A phenylalanine sits on a helix between a glutamate and an aspartate, offering a nonpolar patch with negative charge on either side. It marks the binding site on our target, archease from Thermodesulfovibrio thiophilus.

Target sequence: MSYQVIDVLGDVGLRAEGRSCEECFINAGLGLYSLITDLNLIEQKETKEFELSTETLEDLLVSFLNELIFIFDTSGFIGNSIEVDIENNIIKVKIHGEVFDPKKHERRLLVKAATYHNLVVKQKNNHWIAEIIFDI

Starting binder, a minibinder of 83 residues: QFRYSIRRQLAIIRRYAERIERLIESGPFEEAKSEAEFYYNKAIELLEEVEELLKEDDDDYDEEISEILREALDYLKKVIRLQ

A model of the two together, with the target as the first chain:
């Protein structure tokens, strides 16, 4: 798996990895979605898209994950496939999935926000690591 | 270092609040609009309290600030549930 759940004193964290920044962000987003429901039961019925810009990659990751949370909060949309393009601290995202259906999908965790607490985004050679803690 | 993270978290929640305000103004709340506005206003009061506490150059309030931010976000999410 390209992401792992970590436990932080009543909150939940993720460690995501990738061979590129984009892959690392994808795995962070999928890790977040996996906290919410079983992604194997998600069908790719719709696509949602958005674009964000920030000054740093740390801000971009937090903004990206909080946008995923906002989309789920307001519309119930959740994905099991994410496409990411990052250039000059602009992220372009496509999410393939569907609206969460309680008759079909299990609700796991309520994820309130992605936070800056102990936030890590780093590269060593062709290996990217992100660590993020969510408020639940 | 903690104060830096808190100010960034406050900014995230402020942006969330702006989006919630727009949702209330144009969204599907009709009969629940007054209740949505009540929760929104409670969240704004809490965010203003955080901003006042952040003017203090005293980290004794750091735990309290974190709790107030979580409560503010909880109120904003209550608005979503009225949708």
């Amino acid at each position: 798996m390209s992401y792992q759940v970590i436990d932080v004193l009543g909150d939940v964290g993720l460690r995501a990895e990738g061979r590129s920044c984009e892959e690392c962000f994808i795995n962070a987003g999928l890790g977040l979605y996996s906290l919410i429901t079983d992604l194997n039961l998600i069908e790719q019925k719709e696509t949602k898209e958005f674009e964000l810009s920030t000054e740093t990659l740390e801000d971009l990751l937090v903004s990206f994950l909080n946008e995923l949370i906002f989309i789920f909060d307001t519309s119930g949309f959740i994905g099991n496939s994410i496409e990411v393009d990052i250039e000059n601290n602009i992220i372009k995202v496509k999410i393939h999935g569907e609206v969460f259906d309680p008759k079909k999908h299990e609700r796991r965790l309520l994820v309130k926000a992605a936070t800056y607490h102990n936030l890590v985004v780093k590269q060593k050679n062709n290996h990217w690591i992100a660590e993020i803690i969510f408020d639940i | 270092q903690f104060r830096y993270s808190i100010r960034r978290q406050l900014a995230i929640i402020r942006r969330y609040a702006e989006r919630i305000e727009r949702l209330i103004e144009s969204g599907p709340f009709e009969e629940a609009k007054s209740e949505a506005e009540f929760y929104y206003n409670k969240a704004i009061e809490l965010l203003e309290e955080v901003e006042e506490l952040l003017k203090e150059d005293d980290d004794d309030y750091d735990e309290e600030i974190s709790e107030i931010l979580r409560e503010a976000l909880d109120y904003l999410k209550k608005v979503i549930r009225l949708q």

All structures and outcomes here are computed rather than measured, with a model's score for the interface judging each change.

The binder meets the target with its first and third helices. The first runs past the target's Asp59, Glu67, Phe70 and Tyr116, while the third lies near the target's Asp73, Thr74, Lys112 and Asp135. Each round mutates the binder and compares the result with the baseline, the best design so far.

Round 1 changes Arg19 to Phe, and the variant is far inferior by the score. On the first helix, Arg19 forms a salt bridge with the target's Glu67 and rests against its Phe70. A phenyl ring could keep the nonpolar contact but cannot pair with a carboxylate, which may be why the model no longer places the binder reliably.

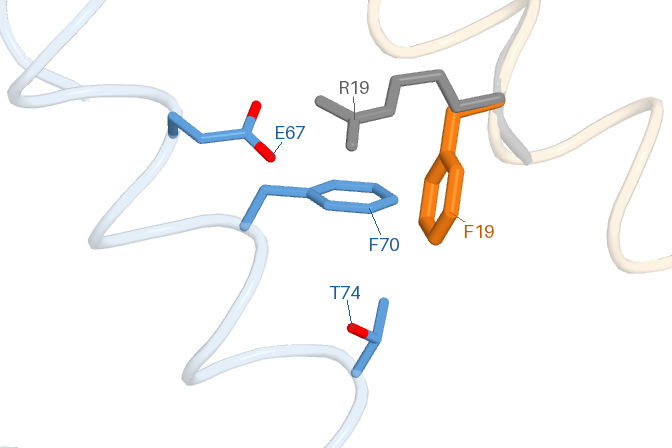
Arg19 to Phe is overlaid on the earlier pose near Glu67, Phe70 and Thr74, with the old side chain gray, the new one orange and target residues blue. Here and below, any dashes link polar atoms that lie close in one sampled model; the text goes by what most predictions agree on, which may be fewer bonds.

Round 2 combines Arg8 to Leu, Arg70 to Lys and Ile80 to Lys, and is predicted to bind much more weakly. In the baseline, Arg8 pairs with the target's Asp59 and leans on its Tyr116. On the third helix, the binder's Arg70 touches the target's Asp135, and Ile80 lies against the target's Asp73 and Thr74. The variant's pose is uncertain, and no single mutation can be blamed.

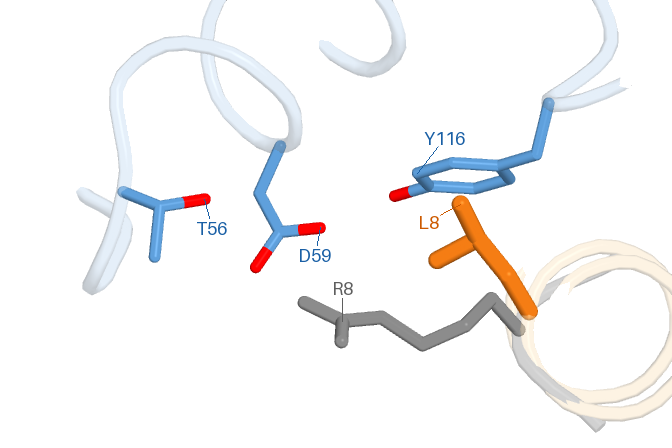
Arg8 to Leu is overlaid on the earlier pose beside the target's Thr56, Asp59 and Tyr116.

In round 3, Ile12 to Tyr, Tyr16 to Phe and Leu73 to Ser are together predicted to destabilize the complex greatly. Ile12 only grazes the target's Val62, Asn66 and Tyr116, and tyrosine adds bulk there. Phe16 lacks the hydroxyl that bonds to the target's Asp73, and serine shortens the side chain that meets the target's Lys112. Any of these could explain the lack of a dependable pose.

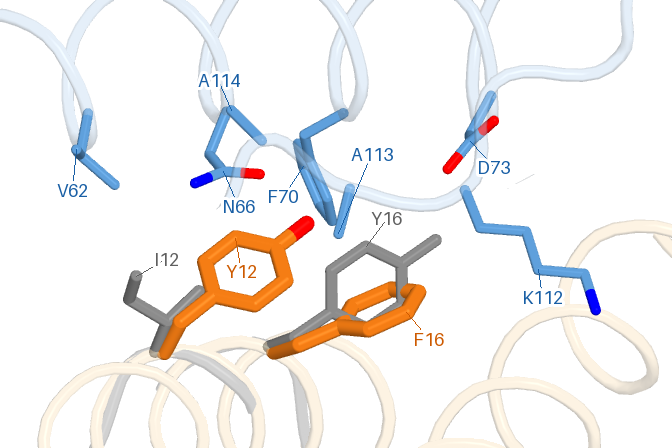
Ile12 to Tyr and Tyr16 to Phe are overlaid on the earlier pose near target residues including Val62, Asn66, Phe70 and Asp73.

Round 4 tries Arg8 to Glu, Arg19 to His and Arg70 to Lys, with a far inferior score. No trustworthy complex emerges, but the chemistry suggests a cause: Glu8 would bring like charge toward the target's Asp59, and the shorter, mostly neutral His19 is a poor partner for its Glu67.

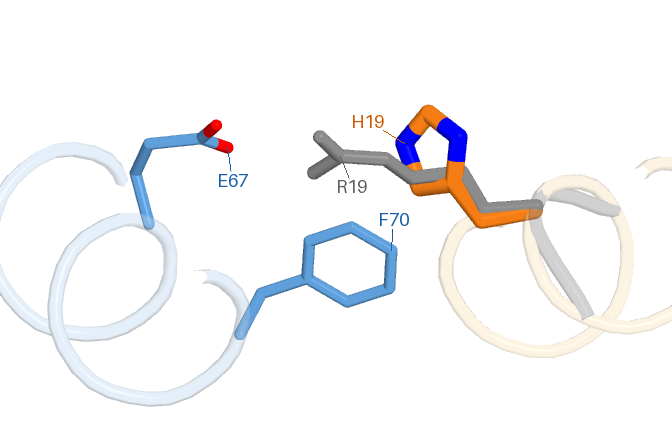
Arg19 to His is overlaid on the earlier pose by the target's Glu67 and Phe70.

Round 5 brings Arg8 to Val, Gln9 to Asp and Ile12 to Tyr, and predicted binding is much weaker. These first-helix changes remove the charge facing the target's Asp59, alter the residue against its Thr115 and enlarge position 12. With the docking unresolved, their effects cannot be separated.

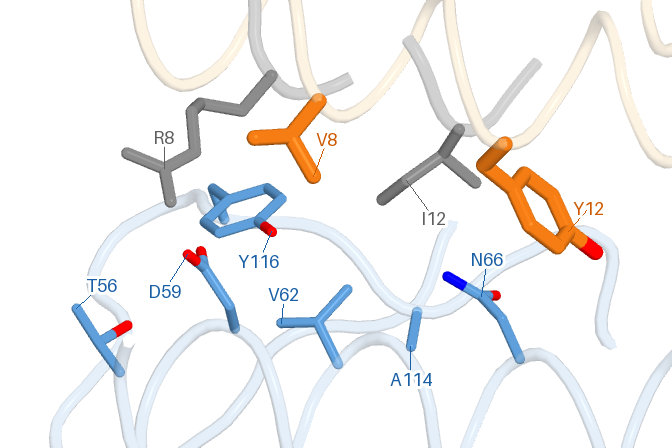
Arg8 to Val and Ile12 to Tyr appear with target residues including Asp59, Val62, Asn66 and Tyr116.

Tyr16 to Val, Lys77 to Gln and Ile80 to Ser make up round 6, which is far inferior by the score. All three original residues touch the target's Asp73: Tyr16 by a hydrogen bond, Lys77 by a salt bridge and Ile80 by close packing. Changing them at once may strip this patch of support, and the model finds no convincing placement.

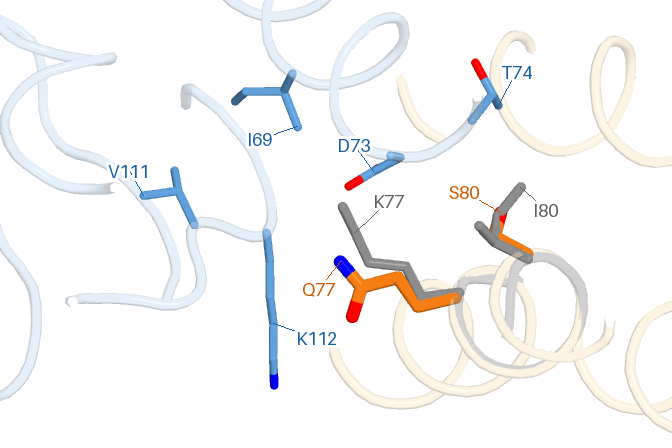
Lys77 to Gln and Ile80 to Ser are overlaid on the earlier pose near the target's Asp73, Thr74 and Lys112.

Round 7 makes only Arg8 to Gln, which is predicted to destabilize the complex severely. Glutamine is polar and fairly long, yet the pose becomes unreliable. Since leucine, glutamate and valine here also belonged to much poorer variants, the likely requirement is a positive charge that reaches the target's Asp59.

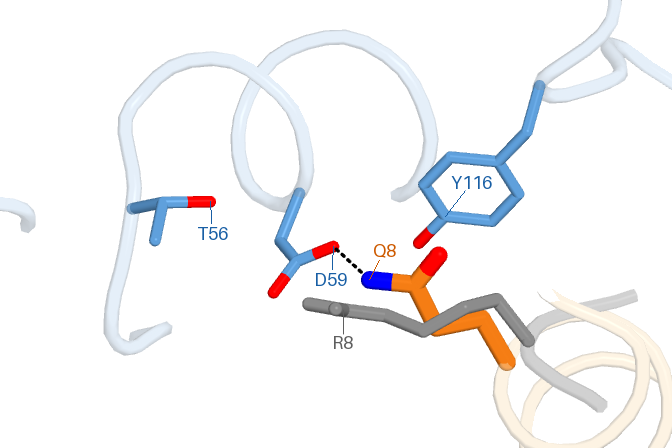
Arg8 to Gln is shown with the target's Thr56, Asp59 and Tyr116.

Round 8 changes Ile12 to Gln, and the design is predicted to bind much more tightly. Where isoleucine made only glancing contact, glutamine fits against the target's Val62 and Tyr116 and hydrogen bonds to its Ser63, Asn66 and Tyr116. The binder's Arg8 also gains a bond to the target's Thr56. This partly polar patch seems to suit a flexible side chain with a hydrogen-bonding tip. Gln12 enters the baseline.

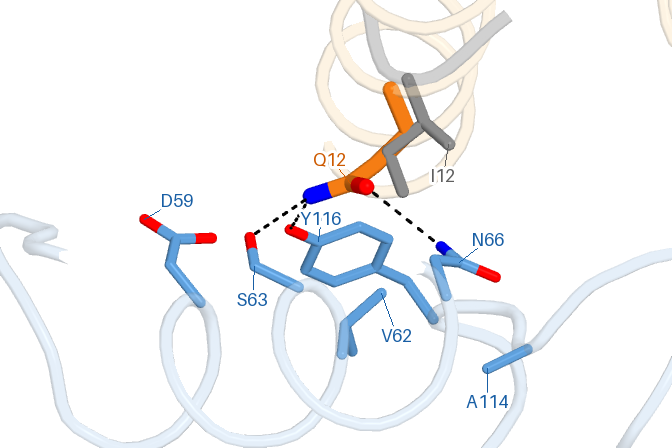
Ile12 to Gln is shown among target residues including Val62, Ser63, Asn66 and Tyr116.

In round 9, Tyr16 to Met proves far inferior by the score. Tyrosine does two jobs, laying its ring against the target's Phe70 and bonding to its Asp73. Methionine has neither ring nor hydroxyl, and the pose is left in doubt. Phenylalanine and valine, tried earlier in combinations, also lack the hydroxyl, so that bond may matter.

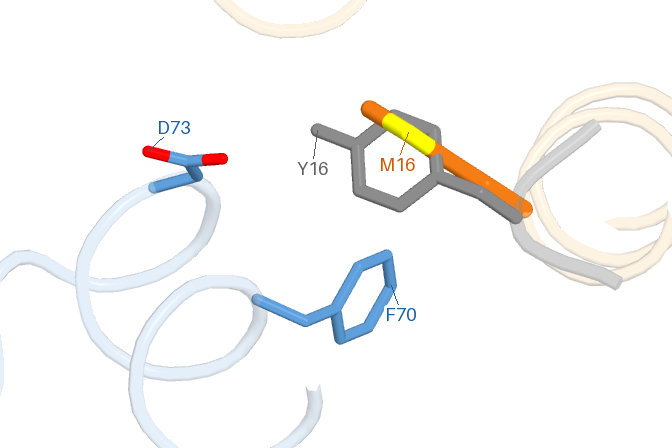
Tyr16 to Met is overlaid on the earlier pose beside the target's Phe70 and Asp73.

Round 10, Ile20 to Ala, is predicted to weaken binding greatly. Ile20 merely brushes the target's Phe70 and alanine makes no lasting contact, but the whole binder shifts. Its Leu73 and Lys77 move against Phe70, while Gln12 loses the target's Val62 and Ser63, and Gln9 loses the target's Thr115. Isoleucine's bulk may help hold the binder's helices in position.

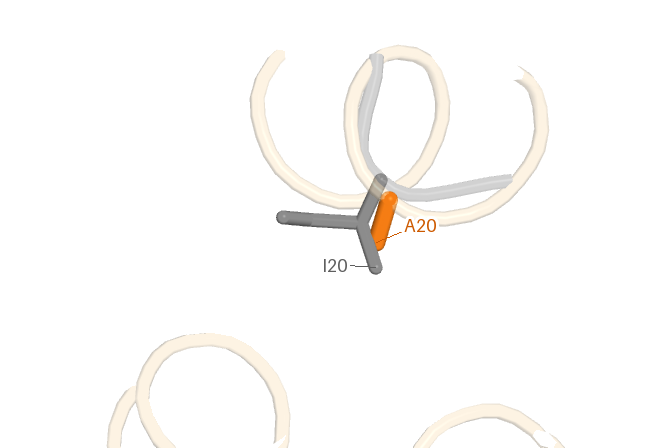
Ile20 to Ala is shown with the old binder laid onto the new pose and no target residue close enough to draw.

Round 11 changes Leu69 to Arg and is predicted to stabilize the complex. On the third helix, leucine has no sustained contact with the target, whereas arginine forms a salt bridge with the target's Asp135. Its length and charge probably account for the gain, and it is carried forward.

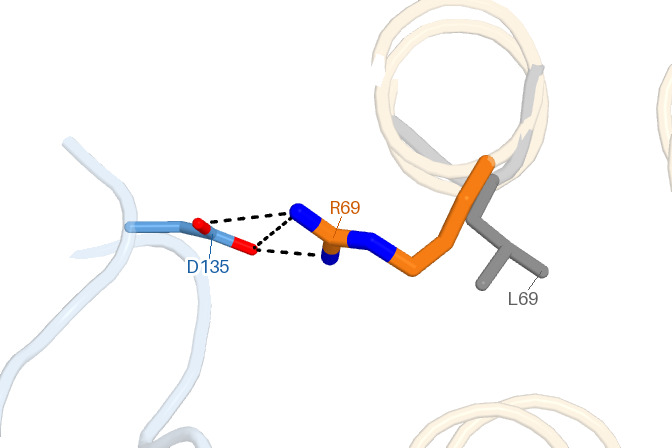
Leu69 to Arg is shown with the target's Asp135.

Round 12 combines Ser5 to Asn, Gln9 to Asp and Arg81 to Ala, and the result is superior by the score. Asn5 rests on the target's Tyr116, which serine only skimmed. Asp9 keeps contact with the target's Thr115 and Tyr116 and a bond to the Tyr116 backbone, but drops one to the Ala114 backbone. Position 81 stays clear of the target, and Gln12 loses its contacts with Tyr116. This mixed exchange does not clearly explain the gain, so credit goes to the set, and all three join the baseline.

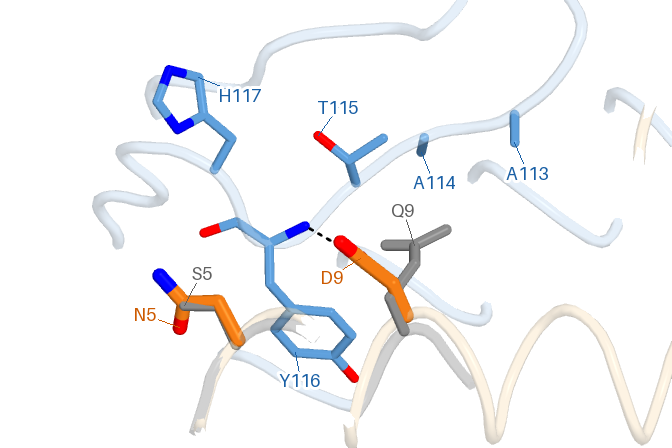
Gln9 to Asp and Ser5 to Asn are shown along the target's Ala113 to His117.

With Gln12 to Glu in round 13, predicted binding is about the same. Glutamate keeps the contact with the target's Val62 and the bond to its Asn66, losing the bond to Ser63. Shape and hydrogen bonding appear to matter more here than neutrality. The baseline keeps glutamine.

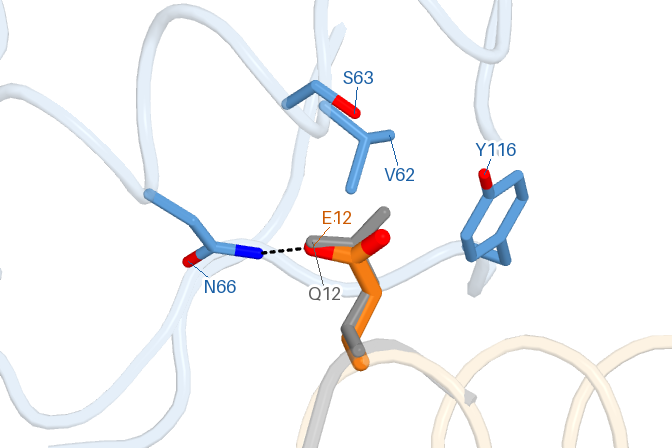
Gln12 to Glu is shown with the target's Val62, Ser63, Asn66 and Tyr116.

Round 14 introduces Asn5 to Phe, Arg8 to Lys and Arg69 to His, leaving the score essentially unchanged. Phe5 still meets the target's Tyr116, and Lys8 preserves both that contact and the salt bridge to its Asp59, consistent with a need for positive charge. His69 gives up the bridge to the target's Asp135, a loss that is either small in this setting or offset by the other mutations. None is kept.

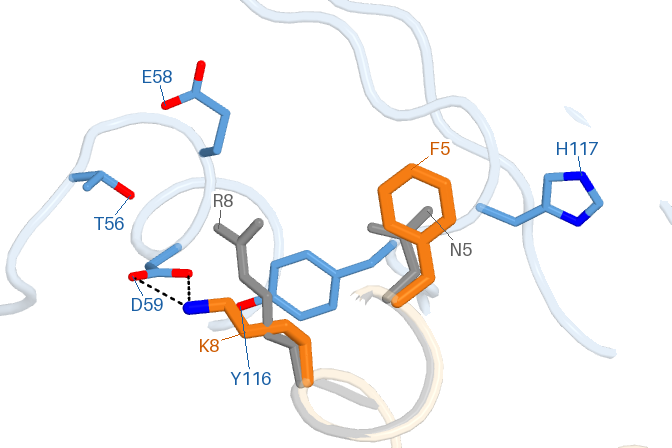
Arg8 to Lys and Asn5 to Phe appear with target residues including Asp59, Tyr116 and His117.

Ile80 to Asn, in round 15, is predicted to bind far more weakly. Ile80 lies against the target's Asp73, and with asparagine the model cannot settle on a pose. Lysine and serine here also appeared in much poorer variants, suggesting that nonpolar bulk is needed despite the polar neighbor.

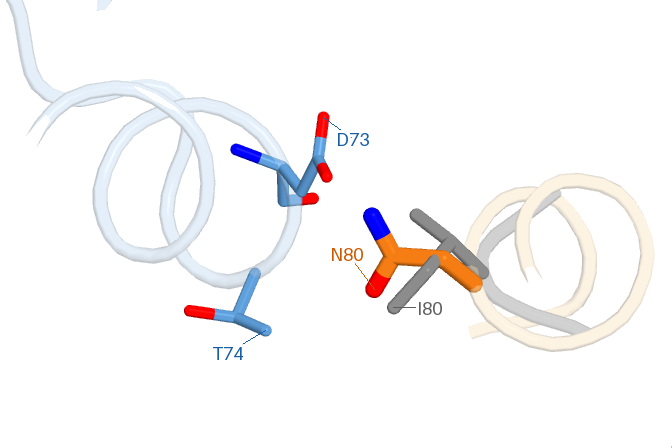
Ile80 to Asn is overlaid on the earlier pose near the target's Asp73 and Thr74.

Round 16 swaps Leu23 to Ile, with no appreciable change in predicted binding. This first-helix position trades a faint touch on the target's Thr74 for contact with its Phe70. Either nonpolar shape seems acceptable, and leucine stays.

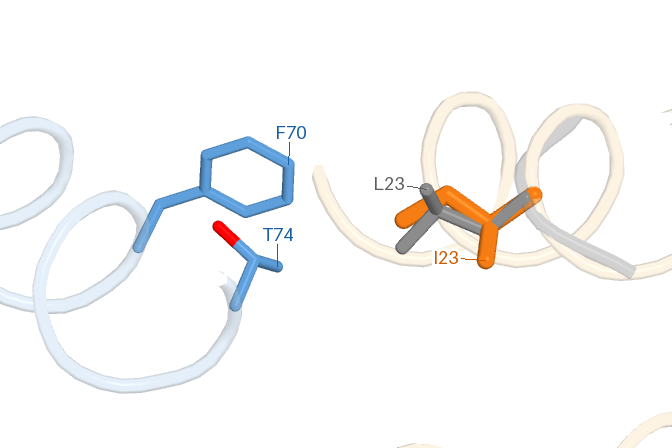
Leu23 to Ile is shown with the target's Phe70 and Thr74.

Round 17 joins Glu63 to Ala, Tyr75 to His and Gln83 to Leu, and is inferior by the score. The first two binder positions have no stable target contact before or after. The terminal Gln83 touches the target's Thr74 and bonds to its backbone, and leucine does neither. That loss is a plausible cause, though the other mutations could affect the binder's fold.

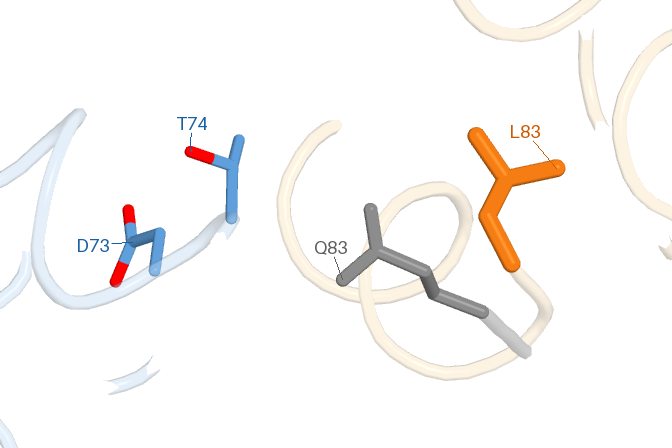
Gln83 to Leu is shown beside the target's Asp73 and Thr74.

Round 18 changes Arg19 to Gln and is predicted to destabilize the complex. Glutamine still lies against the target's Phe70, but the salt bridge to its Glu67 becomes a neutral hydrogen bond. A new contact between the binder's Ile80 and the target's Thr74 does not make up the difference. Alongside the phenylalanine and histidine results, this suggests that charge is valuable here.

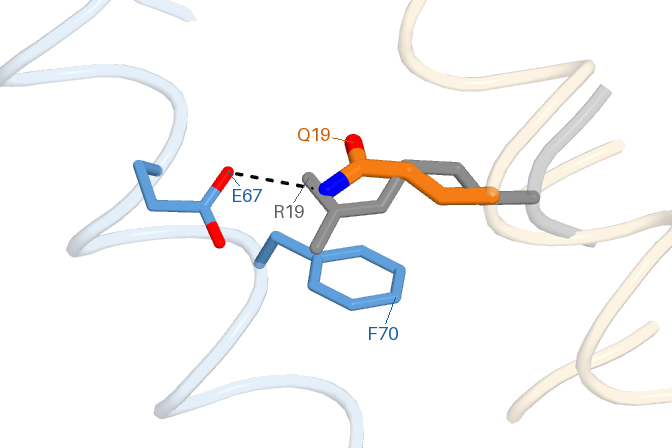
Arg19 to Gln is shown with the target's Glu67 and Phe70.

In round 19, Lys77 to Ala leaves predicted binding about level. Alanine gives up a salt bridge to the target's Asp73 and a bond to its Lys112 backbone. Meanwhile the binder's Leu73 moves from Lys112 to the target's Ala113 and Asp135, Leu23 meets the target's Thr74, and Gln83 loses its backbone bond. This repacking may compensate, a reminder that a well-connected residue can still be dispensable. The baseline is unchanged.

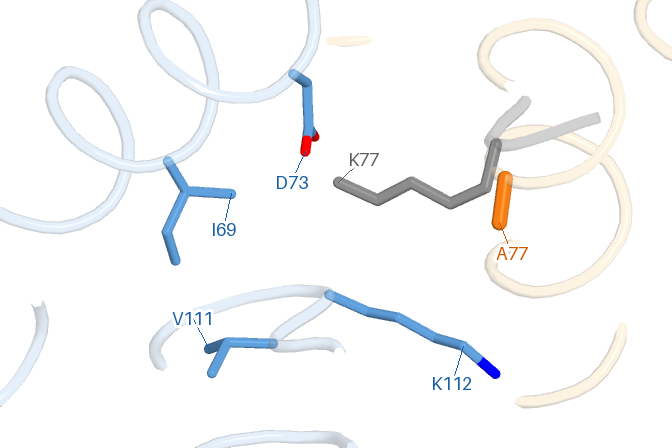
Lys77 to Ala is shown with the target's Ile69, Asp73, Val111 and Lys112.

The best design is the one from round 12, carrying Ser5 to Asn, Gln9 to Asp, Ile12 to Gln, Leu69 to Arg and Arg81 to Ala. It is predicted to bind much more tightly than the start, with a confidently modelled interface.

Final sequence: QFRYNIRRDLAQIRRYAERIERLIESGPFEEAKSEAEFYYNKAIELLEEVEELLKEDDDDYDEEISEIRREALDYLKKVIALQ

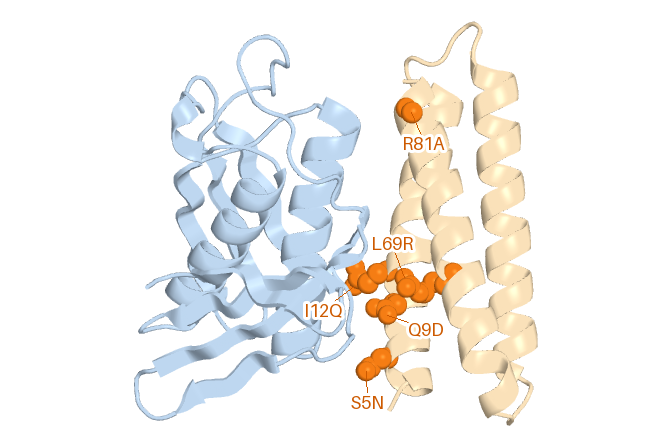
The final complex shows the target in pale blue and the binder in pale orange, with side chains that differ from the start as orange spheres.

For this target, the predictions favor a first helix with long, positive side chains at binder positions 8 and 19, facing the target's Asp59 and Glu67. Between them, position 12 does best with glutamine or glutamate, bonding to the target's Asn66, and position 16 with tyrosine, spanning the target's Phe70 and Asp73. Asn5 and Asp9 suit the target's Tyr116 loop, though their individual worth is untested.

On the third helix and beyond, the predictions favor isoleucine at 80, arginine over leucine at 69 toward the target's Asp135, and possibly glutamine at 83. Positions 5, 23 and 77 appear more forgiving. They argue against removing the charge at 8 or 19, replacing Tyr16 with a nonpolar residue, making position 80 polar, or shrinking Ile20, however little it touches the target.